Nanobody recognition of a RelE/ParE family toxin

The starting design is a nanobody of 121 residues that finds no well-defined position on its target, a type II toxin-antitoxin system RelE/ParE family toxin from Cytophagales, or possibly one domain of it. All structures and outcomes here are computed predictions, and none has been measured.

Target: MEKEETREYQVEFTPLSRYYFYEVLEYLYGLYPIGRAEQLADELEGMAQGLNYLPHRGKKEKWLSGREREYRFLLFNRTKRADIKIIYYIQENEGKVYVTDFFPTEMDIDKITGRSS

Starting nanobody: QVQLVESGGRLVQTGGSLRLSCAASGDTLSILIMGWFRQAPGKEREFVAAILWRSGKTYYADSVAGRFTISRDNAKNTVALQMNSLKPEDTAIYYCAAIGRGPRLFDYDYWGQGTQVTVSS

Here is the predicted structure of the unmutated complex.
Amino acid sequence: MEKEETREYQVEFTPLSRYYFYEVLEYLYGLYPIGRAEQLADELEGMAQGLNYLPHRGKKEKWLSGREREYRFLLFNRTKRADIKIIYYIQENEGKVYVTDFFPTEMDIDKITGRSS
Amino acid sequence: QVQLVESGGRLVQTGGSLRLSCAASGDTLSILIMGWFRQAPGKEREFVAAILWRSGKTYYADSVAGRFTISRDNAKNTVALQMNSLKPEDTAIYYCAAIGRGPRLFDYDYWGQGTQVTVSS
């Protein structure tokens, strides 16, 4: 119990997750004034960076089950339309969390499988 | 590293037009967003306009929408700000800024030194 609660992980963003973050930013610009969209983008990144602490709290991503990596997600639910999944996996032997996607939940779920590797 | 150099700021009359330019050099393939900010004396720096580098999509502050146009020159790694119908309240130092690859996902890491725009009555 206590051994996992005290560990700090290093959060890293894959190159594709950076690209998908900017697609989310464009999505937010379509919903909000620029200042509000940028505030939400900062909050979204902050939630992802918060995976440095207790990253096992994320739910397993069933649409990526059966893969060698165990993908998990946190749900960013601060927008007025679709929530955004922060998709990641934990590399315990390195003490790292790899964020692989920022996936809007209203997007066609079939696209989720090609975005995380 | 990305270096940004603004040009084109000068004195213009109310109602006039002015075009600012920003040239990017260095690791320009890492640029994700280019933007313009401005700061009037005694005020906080404020957002003016941005262009997403890959898609070309543009965004504007409400105070300049319809009067200012941000554009990019694909061949030269430059961004321009066309400013029309200028008002005295547009008087400010205008800064070019860029988001590129860095430790944060959303942070303007690169800034130019600024160019002065003065709009007289």
């Amino acid at each position: 119990m206590e051994k996992e609660e005290t560990r700090e992980y290093q959060v890293e963003f894959t190159p594709l997750s950076r690209y998908y973050f900017y697609e989310v930013l464009e999505y937010l610009y379509g919903l909000y004034p620029i200042g509000r969209a940028e505030q939400l983008a900062d909050e979204l990144e902050g939630m992802a960076q918060g995976l440095n602490y207790l990253p096992h709290r994320g739910k397993k991503e069933k649409w990526l089950s059966g893969r060698e990596r165990e993908y998990r997600f946190l749900l960013f639910n601060r927008t007025k339309r679709a929530d955004i999944k922060i998709i990641y996996y934990i590399q315990e032997n390195e003490g790292k969390v790899y964020v692989t996607d920022f996936f809007p939940t209203e997007m066609d779920i079939d696209k989720i499988t090609g975005r995380s590797s | 590293q990305v270096q940004l150099v603004e040009s084109g700021g000068r004195l213009v009359q109310t109602g006039g037009s002015l075009r600012l330019s920003c040239a990017a050099s260095g690791d320009t393939l890492s640029i994700l967003i280019m933007g313009w900010f401005r700061q009037a004396p005694g005020k906080e720096r404020e957002f003016v306009a941005a262009i997403l580098w890959r898609s070309g999509k543009t965004y504007y502050a409400d105070s300049v929408a319809g009067r200012f146009t941000i554009s990019r020159d694909n061949a030269k790694n430059t961004v321009a700000l066309q400013m029309n119908s200028l008002k005295p309240e547009d008087t400010a130092i205008y800064y070019c800024a860029a988001i590129g690859r860095g430790p944060r996902l959303f942070d303007y890491d690169y800034w130019g030194q600024g160019t002065q725009v003065t709009v007289s009555s």

Residues are numbered sequentially along each chain, not by an antibody scheme. Every swap is made in the nanobody, and each round is judged against the template, the best design so far.

Round 1. Changing proline 103 to isoleucine and arginine 104 to valine, both in CDR3, is predicted to be harmful. Neither design settles on the target, so contacts cannot explain the difference.

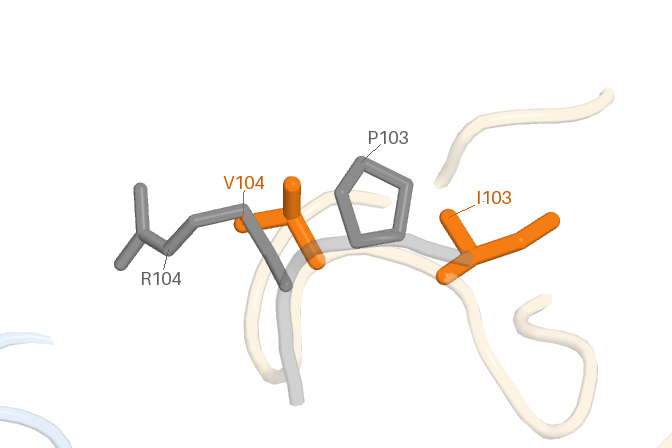
Proline 103 to isoleucine and arginine 104 to valine, with the old binder laid onto the new pose and no target residue near enough to draw; close-ups show old side chains gray, new ones orange and target residues blue. The close-ups each come from a single predicted structure, whose polar contacts are dashed; the description keeps to bonds found in a majority of the models.

Round 2. Aspartate 107 to proline, in CDR3, is predicted to stabilize the complex. The nanobody now takes a definite position, although Pro107 makes no lasting contact. Proline restricts the backbone and may hold the loop in a useful shape; removing a negative charge could also help. This becomes the template.

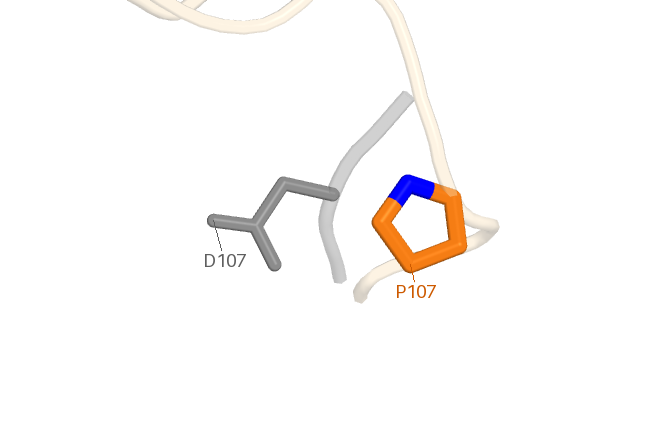
Aspartate 107 to proline, with no target residue near enough to draw.

Round 3. With glycine 100 to tryptophan and arginine 104 to lysine, the predicted effect is negative. In the template, Gly100 just grazes target Tyr22, while Arg104 forms salt bridges with target Asp42 and Glu45. The variant has no reliable placement, whether from the added bulk or from lysine's different reach and hydrogen bonding.

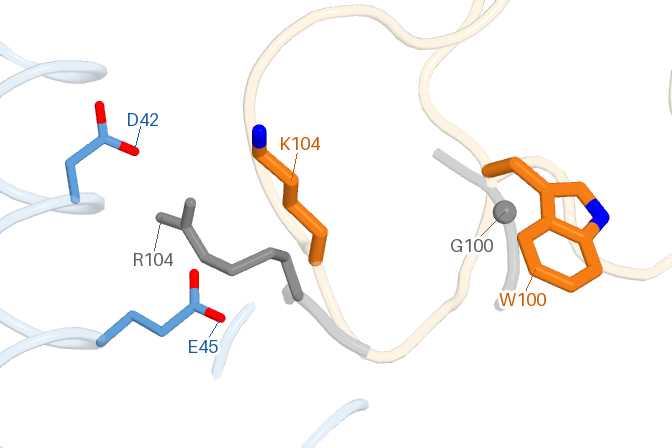
Glycine 100 to tryptophan and arginine 104 to lysine, with target Asp42 and Glu45.

Round 4. Glycine 102 to serine with leucine 105 to tyrosine is predicted to destabilize the complex severely. The Gly102 backbone hydrogen-bonds to target Arg18, and Leu105 nestles among target Phe13, Arg18, Phe21, Glu45 and Phe102. Tyrosine may be too large there, but either swap could explain why the docking becomes uncertain.

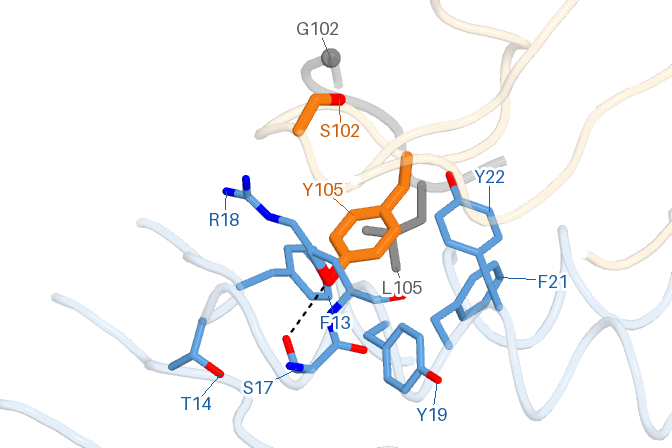
Glycine 102 to serine and leucine 105 to tyrosine, with target residues including Phe13, Arg18 and Phe21.

Round 5. Arginine 104 to serine is expected to give a much weaker binder. Serine is uncharged and probably too short to reach target Asp42 and Glu45, arginine's salt-bridge partners. No dependable binding geometry remains.

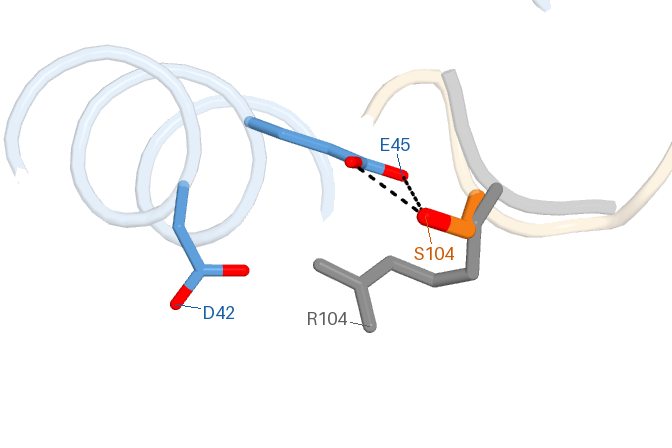
Arginine 104 to serine, with target Asp42 and Glu45.

Round 6. Tyrosine 108 to tryptophan, in CDR3, is predicted to be helpful. Tyrosine hydrogen-bonds to target Glu26 and rests on Tyr29; tryptophan instead lies against Tyr22 and hydrogen-bonds to Tyr29. Its broader ring plausibly suits this aromatic patch. Elsewhere, nanobody Ile33 moves from target Glu26 to Tyr22, nanobody Ala50 leaves Glu26, and nanobody Tyr59 gains a hydrogen bond to target Glu23. The swap is kept.

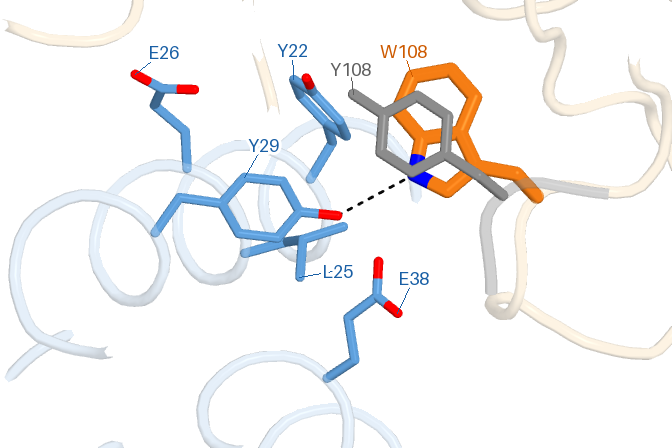
Tyrosine 108 to tryptophan, with target residues including Tyr22, Glu26 and Tyr29.

Round 7. Leucine 32 to phenylalanine, in CDR1, together with tryptophan 108 to phenylalanine, has a negative predicted effect. Both residues at 32 lean on target Arg18. Phe108 still meets target Tyr22 but cannot hydrogen-bond to Tyr29, a possible cost that new contacts between nanobody Lys57 and target Tyr19 do not appear to repay.

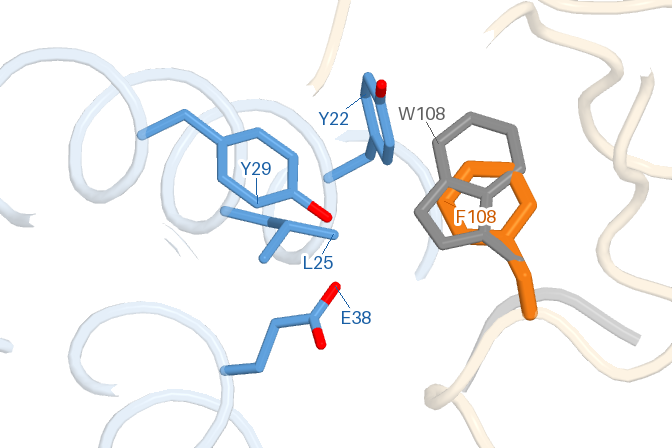
Tryptophan 108 to phenylalanine, with target Tyr22, Leu25, Tyr29 and Glu38.

Round 8. Phenylalanine 106 to arginine, in CDR3, is predicted to be very harmful. The ring sits against target Phe21, Leu25, Glu38 and Asp42, and its backbone bonds to Glu45. Despite those acids, the arginine variant has no clear placement, suggesting that nonpolar packing matters more here than charge pairing.

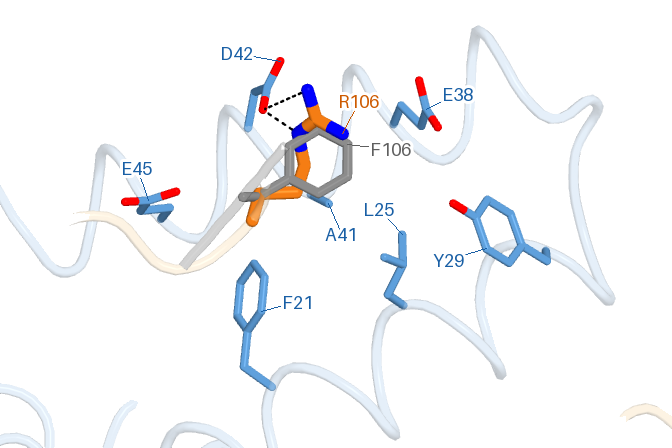
Phenylalanine 106 to arginine, with target residues including Phe21, Leu25, Glu38 and Asp42.

Round 9. For leucine 105 to arginine, the predicted effect is strongly negative. Leucine fills a site lined by target Phe13, Phe21 and Phe102. Arginine would bring a charge among these rings, close to the like charge of target Arg18, which probably explains the loss of a defined complex.

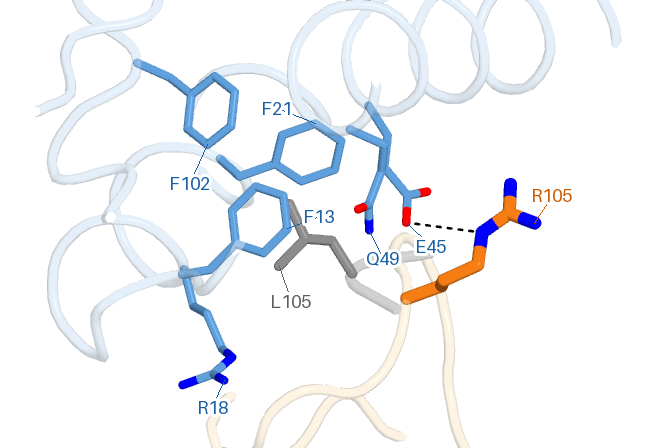
Leucine 105 to arginine, with target residues including Phe13, Arg18, Phe21 and Phe102.

Round 10. Combining glycine 102 to serine with tryptophan 108 to tyrosine is expected to make a far weaker binder. The bonds from Gly102 to target Arg18 and from Trp108 to target Tyr29 can no longer be placed. Since an earlier template docks with Tyr108, suspicion falls on serine, though it is not tested alone.

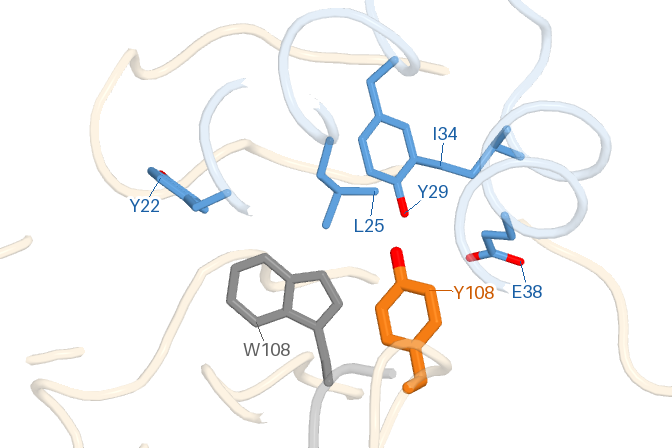
Tryptophan 108 to tyrosine, with target residues including Tyr22, Leu25 and Tyr29.

Round 11. Arginine 101 to isoleucine plus arginine 104 to histidine is predicted to stabilize the complex greatly. Arg101 has no persistent partner, whereas Ile101 lies against target Arg18. His104 replaces two salt bridges and a backbone bond to Arg18 with a hydrogen bond to target Glu45, and nanobody Tyr59 loses its bond to target Glu23. Removing positive charge near Arg18 may relieve repulsion, but the credit cannot be divided. The salt bridges are evidently dispensable in this pairing, and both swaps enter the template.

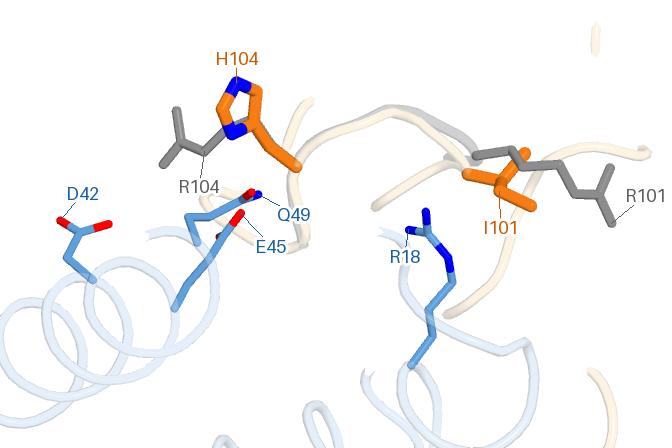
Arginine 101 to isoleucine and arginine 104 to histidine, with target Arg18, Asp42, Glu45 and Gln49.

Round 12. Glycine 102 to methionine is predicted to destabilize the complex sharply. The backbone bond to target Arg18 gives way to an unsettled arrangement. Together with the serine variants, this suggests that the loop needs glycine's small size or unusual backbone freedom.

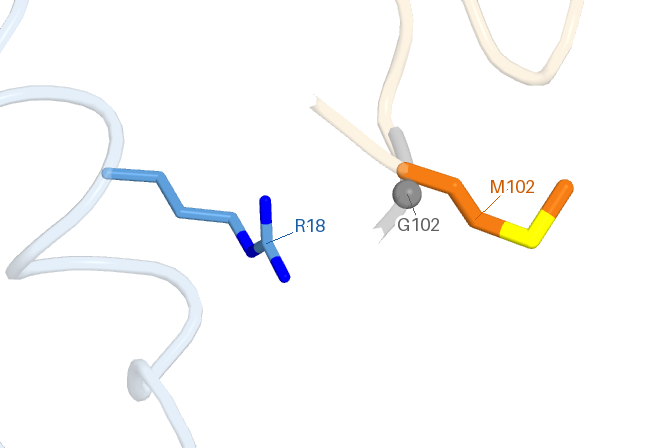
Glycine 102 to methionine, with the variant laid onto the earlier design's pose beside target Arg18.

Round 13. Serine 55 to valine, in CDR2, is predicted to be harmless, with no clear benefit. Valine touches target Tyr19 where serine has no regular partner, and nanobody Tyr59 regains its bond to target Glu23. These additions seem to count for little, and the template stands.

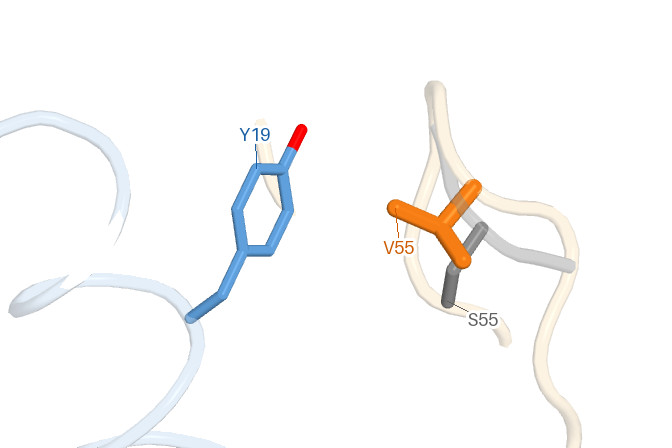
Serine 55 to valine, with target Tyr19.

Round 14. A much weaker binder is expected from isoleucine 99 to valine with isoleucine 101 to leucine. Leu101 still meets target Arg18, but Val99, one carbon shorter, loses its hold on target Tyr22. Framework Phe37 also parts from target Tyr29. The lost packing is a likely cause, though leucine's altered branching may contribute.

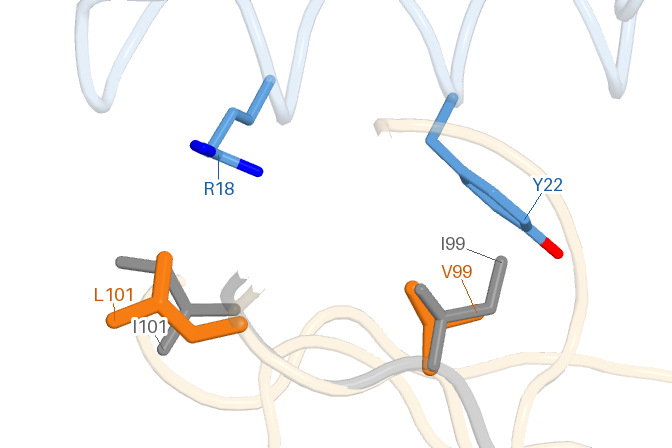
Isoleucine 99 to valine and isoleucine 101 to leucine, with target Arg18 and Tyr22.

Round 15. Isoleucine 99 to glycine with isoleucine 101 to valine is predicted to be highly harmful. Gly99 only brushes target Tyr22, and Val101 no longer holds Arg18. The nanobody shifts: its Phe37 leaves target Tyr29 and Ile34, its Phe47 moves from Glu26 to Ile34, and its Leu52 and Lys57 meet Glu26. The smaller side chains apparently cannot maintain the original seating.

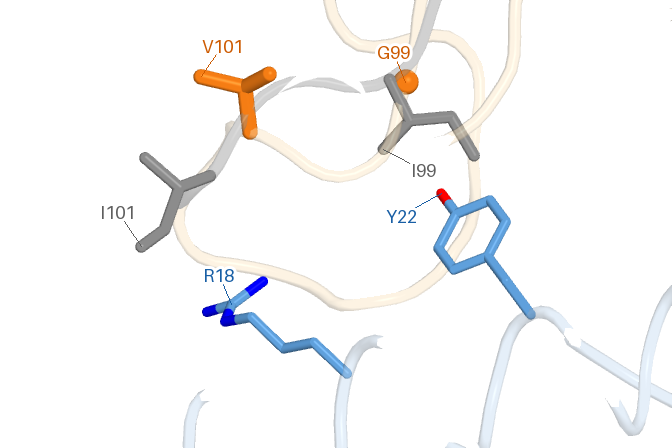
Isoleucine 99 to glycine and isoleucine 101 to valine, with target Arg18 and Tyr22.

Round 16. Leucine 52 to phenylalanine, in CDR2, paired with phenylalanine 106 to threonine, has a large negative predicted effect. In the template, Leu52 rests on target Tyr19 and Phe106 spans target Phe21, Leu25, Glu38, Ala41 and Asp42. The variant does not dock convincingly. Threonine probably underfills that site, but the swap at 52 may share the blame.

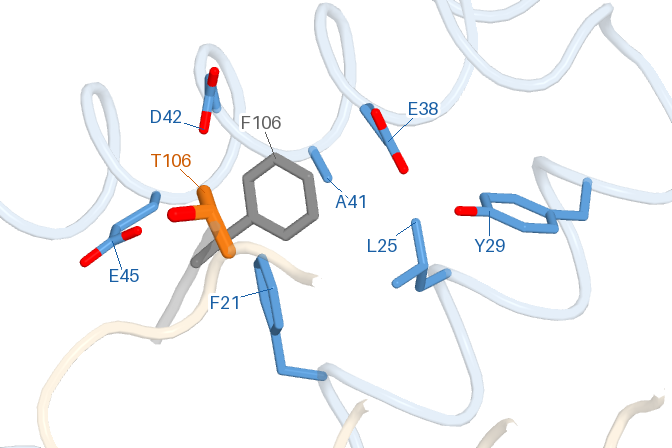
Phenylalanine 106 to threonine, with target residues including Phe21, Leu25 and Ala41.

Round 17. With leucine 32 to glutamate and serine 55 to valine, the nanobody is expected to be a stronger binder. Glu32 keeps leucine's contact with target Tyr22 and adds a salt bridge to Arg18, while Val55 has no consistent partner. Nanobody Leu52 gains target Tyr22, and nanobody Tyr59 again bonds to target Glu23. Because valine alone is neutral in round 13, glutamate is the likelier source of the gain. Both swaps are carried forward.

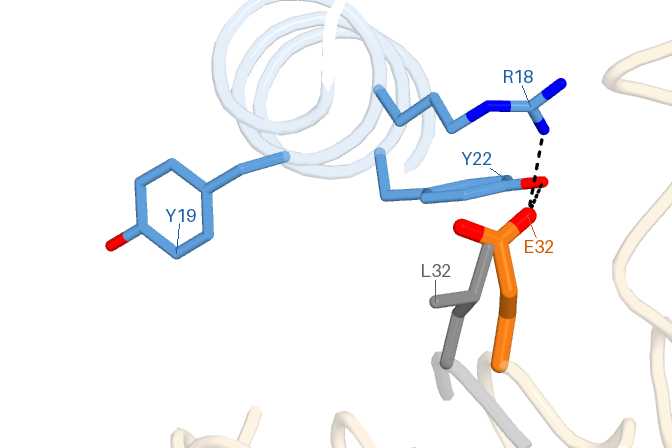
Leucine 32 to glutamate, with target Arg18, Tyr19 and Tyr22.

Round 18. Isoleucine 33 to threonine, in CDR1, and tyrosine 59 to tryptophan, in CDR2, are together predicted to destabilize the complex. Thr33 scarcely reaches target Tyr22, on which isoleucine rests. Trp59 adds contact with Tyr22 and keeps target Glu23 and Glu26, but forfeits the hydrogen bond to Glu23. Either loss could be responsible.

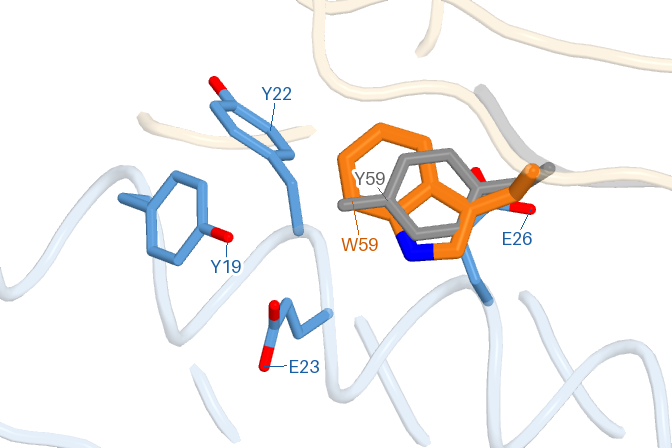
Tyrosine 59 to tryptophan, with target Tyr19, Tyr22, Glu23 and Glu26.

Round 19. The predicted effect of phenylalanine 106 to leucine with tryptophan 108 to tyrosine is severely negative. The complex loses its definition, and with it the broad packing of Phe106 and the bond from Trp108 to target Tyr29. Nonpolar character alone may not suffice at 106, although the swap at 108 clouds that inference.

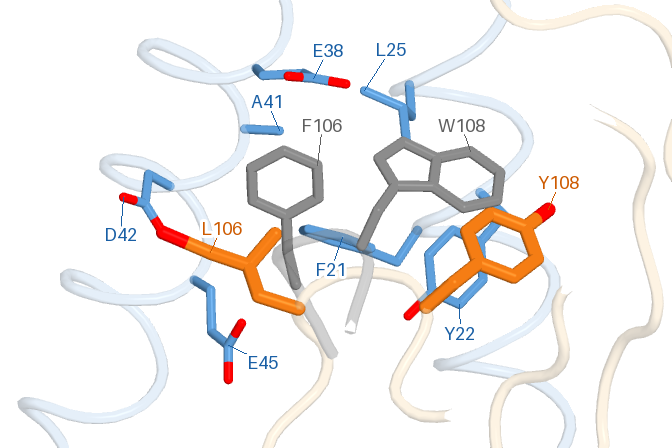
Phenylalanine 106 to leucine and tryptophan 108 to tyrosine, with target residues including Phe21, Tyr22 and Leu25.

The best design overall comes from round 17 and differs from the start by Glu32, Val55, Ile101, His104, Pro107 and Trp108. It is expected to be a much stronger binder, and its interface is modelled with confidence.

Final nanobody: QVQLVESGGRLVQTGGSLRLSCAASGDTLSIEIMGWFRQAPGKEREFVAAILWRVGKTYYADSVAGRFTISRDNAKNTVALQMNSLKPEDTAIYYCAAIGIGPHLFPWDYWGQGTQVTVSS

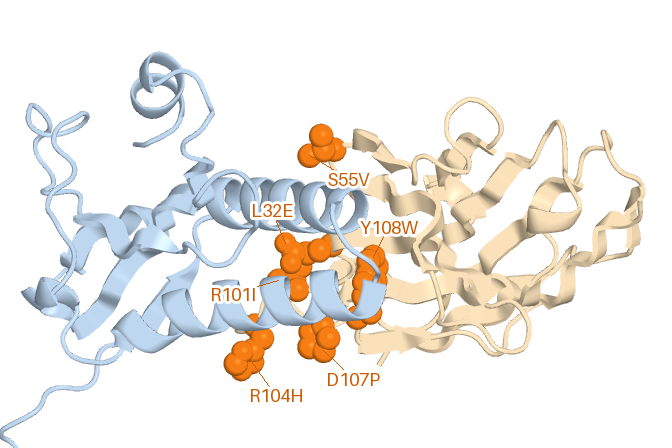
The final complex, with the target pale blue, the binder pale orange and side chains that differ from the start as orange spheres.

The predictions favor a binder that covers the target's helical face with close nonpolar packing, led by CDR3. Leu105 fits among target Phe13, Phe21 and Phe102, and Phe106 lies against target Phe21, Leu25 and Ala41; both bond to target Glu45 through their backbones. The loop fares best with glycine at 102, proline at 107, tryptophan at 108 to bond with target Tyr29, and Ile101 paired with His104, although Ile101 has no steady contact in the final model. Target Tyr22 draws the aliphatic side chains of nanobody Ile33, Leu52 and Ile99, while framework Phe37 and Phe47 cover target Tyr29.

Around this core, the predictions favor matched polar partners: nanobody Glu32 for target Arg18, nanobody His104 for target Glu45, and nanobody Lys57 and Tyr59 for target Glu23. They argue against arginine at 105 or 106, any side chain at 102 and serine at 104, and, on the evidence of paired swaps only, against smaller residues at 33, 99 or 106.